Student: The target is a response regulator transcription factor from Parasutterella excrementihominis.

Target sequence: MSEISPLVRLVDDDDAFRESQKLFLSMCGYEVRDWADPVRFLEEDDPRVPGCLVLDIRMPEMTGLELQRALYVRGNKLPIIFLTGHGDIETAVYTMKYGAVDFFEKRGDPLKHRDSVSNA

Starting minibinder sequence: SEERLLNLLIAGMDTMVTNVAKTAKEVGLDEEVDEIEKEFLEAVEKRSLALLKKAAQKYGKASKRYFARMIELAAQ

Structure prediction before any mutation:
């Protein structure tokens, strides 16, 4: 092993979904830290630690888009991958302006864009 | 229980593997990721943590290359 795995930061207010993602990513060999609260993430994360941020869009107190903007304003260049159950094209365009790397869809976004079926 | 753990892992993999498989072509990894996805499906069908872990380790290596390319592209 020639390289240290970057830190995967996971911010999602859905405890069950977040636990499942953390568990899977850890099994894949990633180093993972998770937060239910984007405000706590902003307070606790060390932006000097390399890696990425896996980020849910819809959260009750601060949306993933608001967190992305907060990171952008702070000069934080952490790569962001959004997770969304109801992604839309307008959201994707907006997030690319602030440096999103990719969108990941839960069962498609909306389901009409994808024909995948969740087994969960 | 072991069954709950397996169901949690299956739920976790569904989002991550499916999305990488869809866009892996953009970085030339689509064939490798497709094979790994089939291994995940086999592990799920057999409800085998050993097969799931094996597939997950392969996915970890492939997805690191995928994300490294996506991050590199975003930095341009």
């Amino acid at each position: 092993m020639s390289e240290i795995s970057p830190l995967v930061r996971l911010v999602d207010d859905d405890d069950a979904f977040r636990e499942s993602q953390k568990l899977f990513l850890s099994m894949c060999g990633y180093e993972v830290r998770d937060w239910a609260d984007p405000v706590r993430f902003l307070e606790e994360d060390d932006p000097r630690v390399p890696g990425c941020l896996v980020l849910d869009i819809r959260m009750p107190e601060m949306t993933g888009l608001e967190l992305q903007r907060a990171l952008y304003v702070r000069g934080n260049k952490l790569p962001i991958i959004f997770l969304t159950g109801h992604g839309d094209i307008e959201t994707a365009v907006y997030t690319m302006k602030y440096g999103a790397v990719d969108f990941f869809e839960k069962r498609g976004d909306p389901l009409k864009h994808r024909d995948s079926v969740s087994n969960a | 229980s072991e069954e709950r753990l397996l169901n949690l892992l299956i739920a976790g993999m569904d989002t991550m593997v499916t999305n990488v498989a869809k866009t892996a072509k953009e970085v030339g990894l689509d064939e490798e990721v497709d094979e790994i996805e089939k291994e995940f499906l086999e592990a799920v069908e057999k409800r085998s943590l050993a097969l799931l872990k094996k597939a997950a380790q392969k996915y970890g290596k492939a997805s690191k290359r995928y994300f490294a390319r996506m991050i590199e592209l975003a930095a341009q």

Tutor: Every structure here, and every gain, loss or neutral effect, is computed rather than measured.

Student: What does p.Thr15Asn + p.Lys64Ile do to the binder?

Tutor: It ranks far worse, so the start remains the parent. Binder Thr15, in helix 1, only grazes the target, while Lys64, in helix 3, rests against target Tyr30 and hydrogen-bonds to it through its own backbone. The new design cannot be placed reliably on the target, so contacts cannot explain the drop.

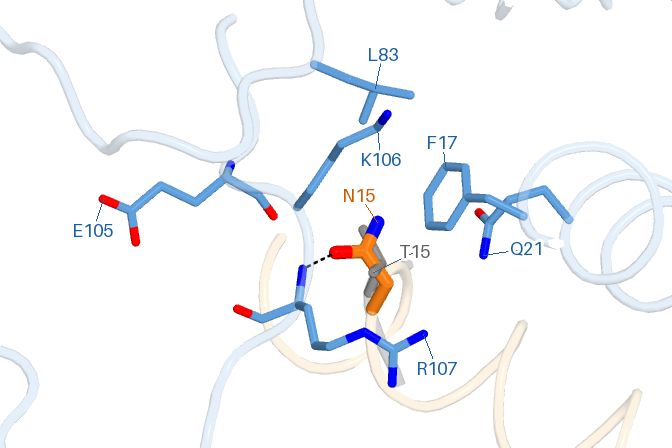
The p.Thr15Asn site, with the old side chain gray, the new one orange, and target residues including Phe17, Gln21 and Leu83 blue. The close-ups each come from a single predicted structure, whose polar contacts are dashed; only those that persist from model to model count as bonds in the text.

Student: What about p.Met16Trp + p.Ala74Lys?

Tutor: The modelled interface improves, and this becomes the parent. In helix 1, Trp16 keeps methionine's contacts with target Phe24, Leu25 and Phe104, reaches Val54 and Ile81, and hydrogen-bonds to Gln21. The larger indole probably fills this hydrophobic patch better while offering a polar NH. Binder Lys74, near the end of helix 3, also gains contact with target Met96, so either substitution could contribute.

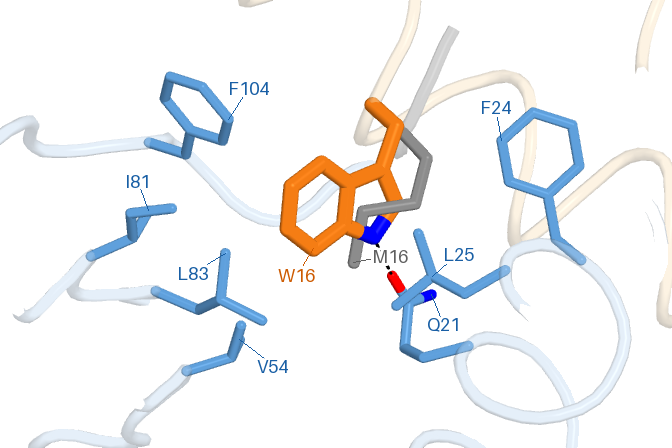
The p.Met16Trp substitution among target Gln21, Phe24, Leu25, Val54, Ile81 and Phe104.

Student: How does p.Leu8Met + p.Phe40Asn fare on that parent?

Tutor: Predicted affinity is much lower. Met8, in helix 1, touches target Glu19, Ser20 and Leu23 just as leucine does. In helix 2, however, Asn40 loses phenylalanine's contact with target Phe24. Putting a small polar group in place of that ring may weaken both the interface and the binder's core.

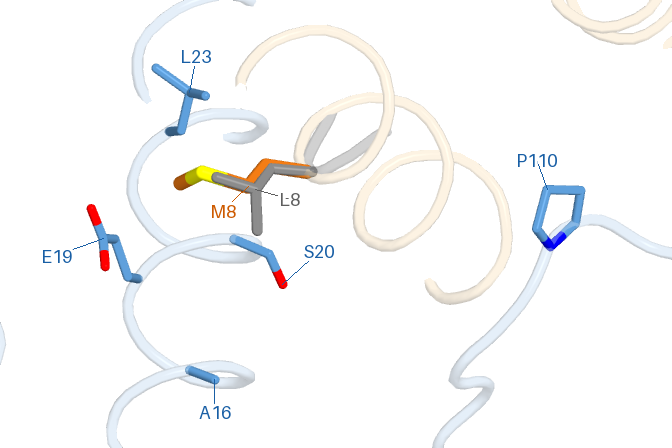
The p.Leu8Met substitution beside target Glu19, Ser20 and Leu23.

Student: And p.Asp14Gln + p.Asn19Met, both in helix 1?

Tutor: The pair is computed to be strongly unfavorable. Neutral Gln14 gives up aspartate's salt bridge to target Arg107. Binder Met19 lies against target Ile81 and Phe104 but cannot make asparagine's hydrogen bond to the Glu105 backbone. Its hydrophobic contact apparently fails to repay the lost polar bonds.

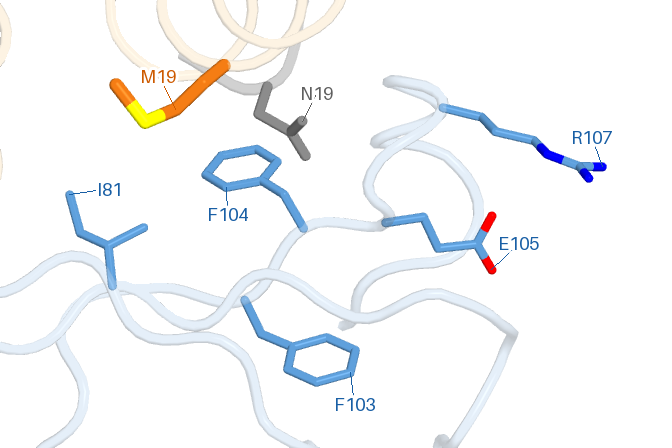
The p.Asn19Met substitution with target Ile81, Phe104 and Glu105.

Student: What comes of p.Met13Val + p.Phe67Ile?

Tutor: The modelled interface deteriorates sharply. Val13, in helix 1, still meets target Phe24. In helix 3, Phe67 sits against target Ile81 and Phe104, whereas Ile67 reaches neither and merely brushes target Tyr30. Losing the ring is the likelier cause, though it is not tested alone.

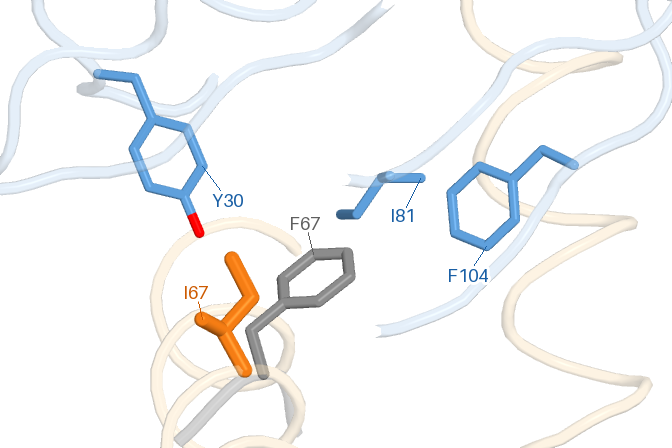
The p.Phe67Ile substitution with target Tyr30, Ile81 and Phe104.

Student: How about p.Asp14Glu + p.Asn19Tyr?

Tutor: That design ranks worse. Binder Glu14 keeps the negative charge yet loses target Arg107, suggesting that side-chain length matters too. Binder Tyr19 stays on target Phe104 but trades the Glu105 backbone bond for one to Asp102, which in turn loses its bond with binder Tyr66.

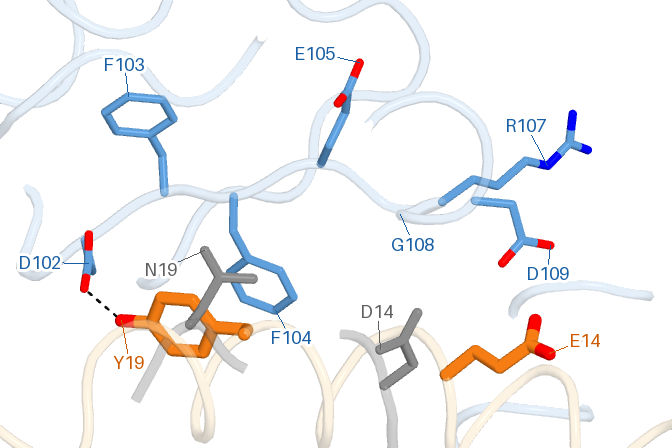
The p.Asp14Glu + p.Asn19Tyr substitutions near target Asp102, Phe104, Glu105 and Arg107.

Student: What happens with p.Ala11Trp + p.Lys25Gly in helix 1?

Tutor: Predicted affinity is higher, and both are carried forward. Binder Ala11 touches only target Gly108 and Pro110. Tryptophan adds the target's Ala16, Phe17, Ser20 and Asp109, and hydrogen-bonds to the backbone of Arg107 and Gly108, bridging a helix and a loop. That plausibly explains the gain, since binder position 25 has no lasting target contact either way, but an indirect effect of glycine cannot be excluded.

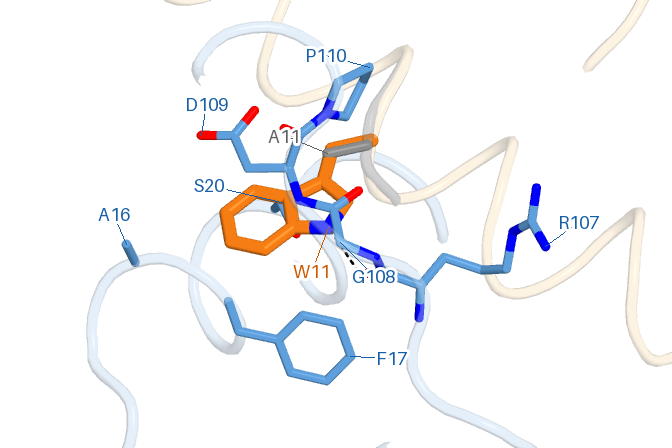
The p.Ala11Trp substitution with target Ala16, Phe17, Ser20 and Arg107 through Pro110.

Student: What is the effect of p.Arg4His + p.Gly12Gln + p.Ala56Ile + p.Gly60Leu?

Tutor: Together they are predicted to destabilize the complex greatly. In helix 1, His4 loses arginine's salt bridge to target Glu19, while Gln12 presses against target Phe17, Ser20, Gln21 and Phe24. In helix 3, Ile56 exchanges target Met27 for Phe24, and Leu60 meets target Cys28, Gly29 and Tyr30. Despite these additions, binder Leu8 and Trp11 lose contacts. Side chains in place of the glycines may wedge the surfaces apart.

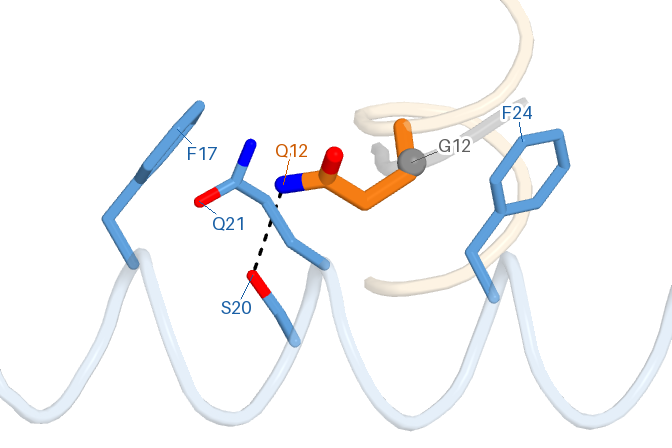
The p.Gly12Gln substitution with target Phe17, Ser20, Gln21 and Phe24.

Student: And p.Ala56Val + p.Tyr59Phe + p.Lys64Arg + p.Met70Arg, all in helix 3?

Tutor: This set is computed to be favorable and becomes the parent. Binder Val56 adds target Phe24 to its contacts with Met27 and Cys28, while binder Phe59 keeps Phe24 but leaves Cys28. Binder Arg64 adds hydrogen bonds to the target backbone at Cys28 and Gly29. Where binder Met70 hardly reaches the target, Arg70 forms a salt bridge with Asp102 and bonds to the Val101 backbone. Arginine's long, positive side chain suits that acidic spot, though no substitution is isolated here.

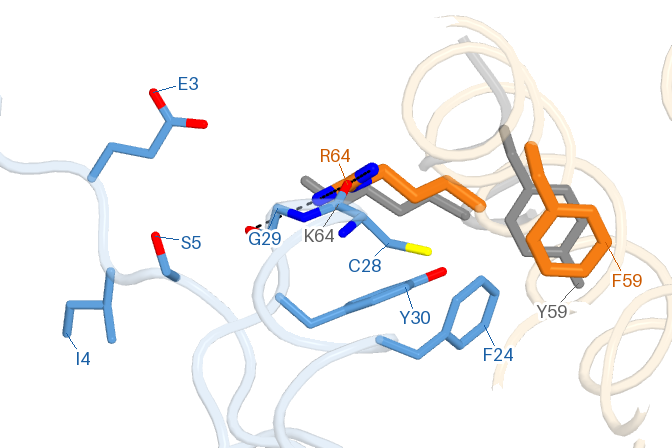
The p.Tyr59Phe + p.Lys64Arg substitutions with target Phe24, Cys28, Gly29 and Tyr30.

Student: Where does p.Arg4Gln + p.Leu9Asp land?

Tutor: It ranks worse than the new parent. Binder Gln4 cannot keep the salt bridge to target Glu19. Further along helix 1, Leu9 covers target Leu23, Phe24 and Met27, but aspartate retains only Met27. A carboxylate is probably a poor match for that oily surface.

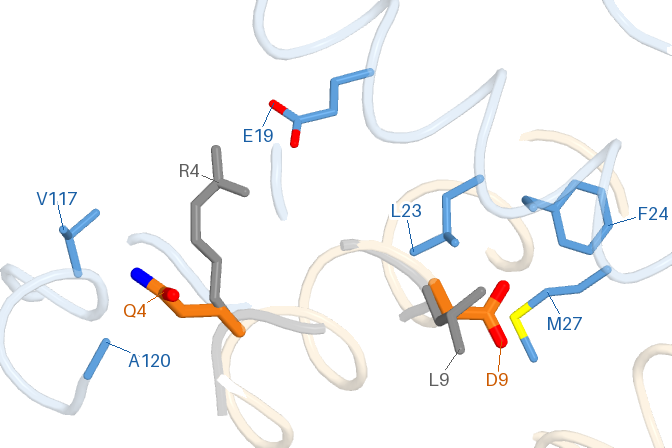
The p.Arg4Gln + p.Leu9Asp substitutions with target Glu19, Leu23, Phe24 and Met27.

Student: What about p.Val56Thr + p.Phe59Leu + p.Arg64Trp + p.Arg70Met?

Tutor: Predicted affinity is far lower. Binder Thr56 and Leu59 keep the same target partners, although one is more polar and the other no longer aromatic. Binder Trp64 turns to target Pro6, losing the packing against Tyr30 and the bonds to Cys28 and Gly29. Binder Met70 loses the links to target Val101 and Asp102. The missing arginine interactions may account for part of the damage.

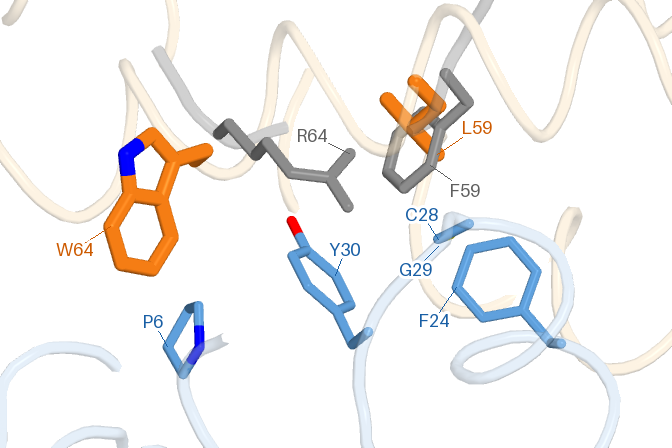
The p.Phe59Leu + p.Arg64Trp substitutions with target Pro6, Phe24, Cys28 and Tyr30.

Student: How does p.Leu9Pro + p.Lys22Asn, in helix 1, compare?

Tutor: The modelled interface deteriorates. Binder Pro9 keeps target Leu23 and Met27 but loses Phe24, and nearby binder Leu5 lets go of Leu23. Proline lacks the backbone NH that a helix uses, so local distortion is plausible. Binder Asn22 gives up only a faint contact with target Glu105.

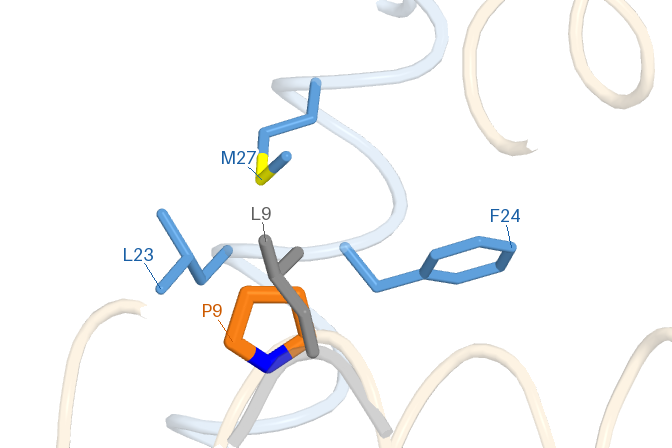
The p.Leu9Pro substitution beside target Leu23, Phe24 and Met27.

Student: What follows from p.Leu8His + p.Arg70Phe?

Tutor: They are predicted to destabilize the complex substantially. Binder His8 hydrogen-bonds to target Ser20 and still touches Leu23, but leaves Glu19. Binder Phe70 can form neither the salt bridge to target Asp102 nor the bond to Val101. As with methionine, a nonpolar side chain seems to waste this position.

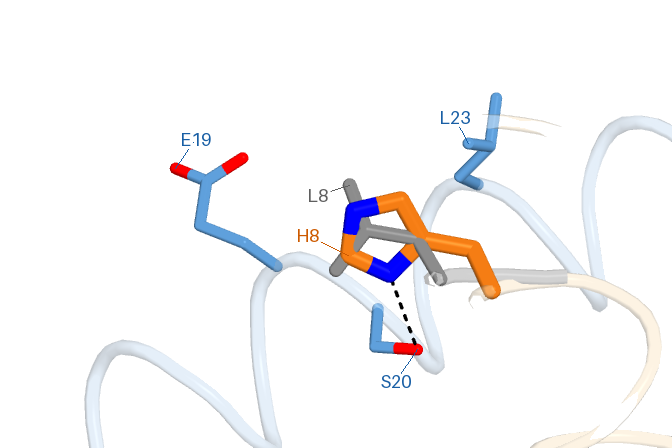
The p.Leu8His substitution beside target Glu19, Ser20 and Leu23.

Student: And p.Asn19Phe + p.Tyr66Phe?

Tutor: This design ranks much worse. Binder Phe19 touches target Asp102 and Phe104 but loses the Glu105 backbone bond. In helix 3, Phe66 lacks the hydroxyl that bonds to target Asp102 and makes no stable contact. Binder Val20 and Phe67 also lose target Phe104, hinting that the polar bonds help align the surrounding packing.

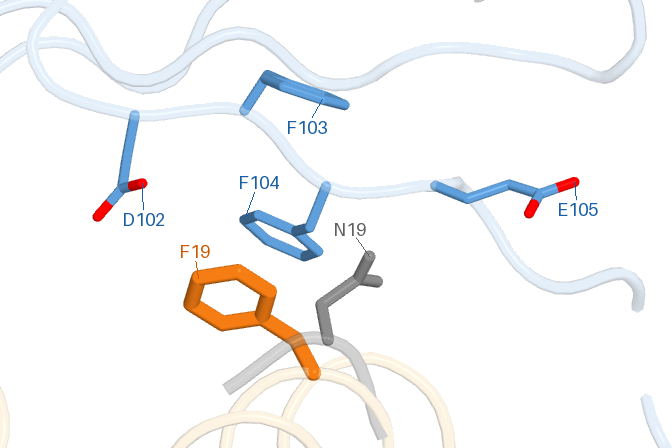
The p.Asn19Phe substitution with target Asp102, Phe104 and Glu105.

Student: What does p.Val56Ile + p.Arg64Lys do?

Tutor: Predicted affinity is essentially unchanged, and the parent stays. Binder Ile56 covers target Phe24, Met27 and Cys28 as valine does. Binder Lys64 keeps the contacts with target Tyr30 but drops the bonds to Cys28 and Gly29. Those bonds therefore seem dispensable, unless the two substitutions offset each other.

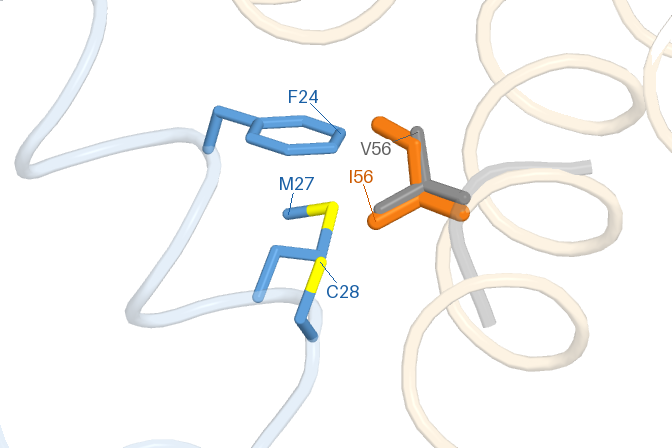
The p.Val56Ile substitution with target Phe24, Met27 and Cys28.

Student: How does p.Asn19Thr + p.Ile71Phe fare?

Tutor: It is computed to be highly unfavorable. In helix 3, Phe71 adds target Ile81 to isoleucine's contacts with Pro79 and Val101. Binder Thr19 keeps target Phe104 but loses the Glu105 backbone bond, and binder Tyr66 loses its bond to target Asp102. Every replacement of binder Asn19 breaks the same backbone bond and accompanies a decline, which suggests that it matters, although each comes with a second substitution.

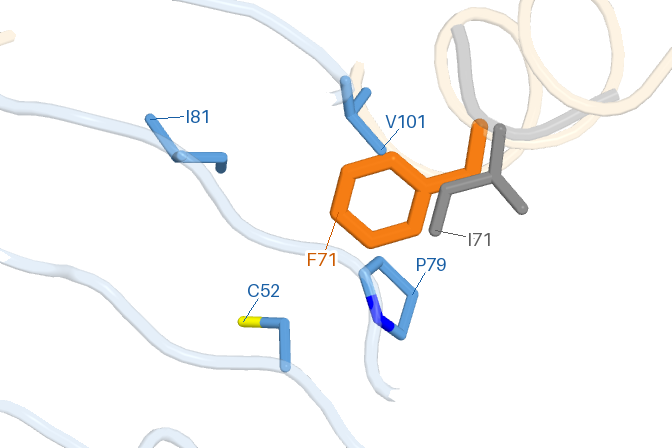
The p.Ile71Phe substitution with target Pro79, Ile81 and Val101.

Student: Which design is best overall?

Tutor: The current parent, which ranks far better than the start and has a confidently predicted interface. It carries p.Ala11Trp + p.Met16Trp + p.Lys25Gly + p.Ala56Val + p.Tyr59Phe + p.Lys64Arg + p.Met70Arg + p.Ala74Lys.

Its sequence: SEERLLNLLIWGMDTWVTNVAKTAGEVGLDEEVDEIEKEFLEAVEKRSLALLKKAVQKFGKASRRYFARRIELKAQ

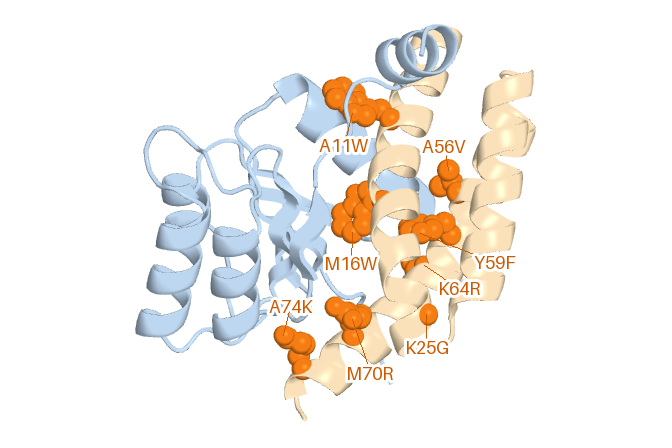
The whole final complex, with the target pale blue, the binder pale orange, and side chains that differ from the start as orange spheres.

Student: So what does this target want from a binder?

Tutor: The predictions favor hydrophobic coverage from helices 1 and 3, though individual roles are inferred from grouped substitutions. On the binder, that means tryptophan at 16 against target Phe24 and Phe104, tryptophan at 11 between target Phe17 and the Gly108 loop, and phenylalanine at 67 against target Ile81. Leucines at binder positions 8 and 9, with valine or isoleucine at 56, cover the target helix around Leu23 and Met27.

They also favor well-placed polar partners: binder Arg4 for target Glu19, Asp14 for target Arg107, Asn19 for the target's Glu105 backbone, Tyr66 and Arg70 for target Asp102, and arginine or lysine at 64 for target Tyr30.

The modelled results argue against aspartate or proline at binder position 9, removing the rings at 40 or 67, and crowding the glycine sites at 12 and 60. Extra hydrophobic contact is repeatedly predicted to be a poor trade when it costs an existing hydrogen bond or salt bridge.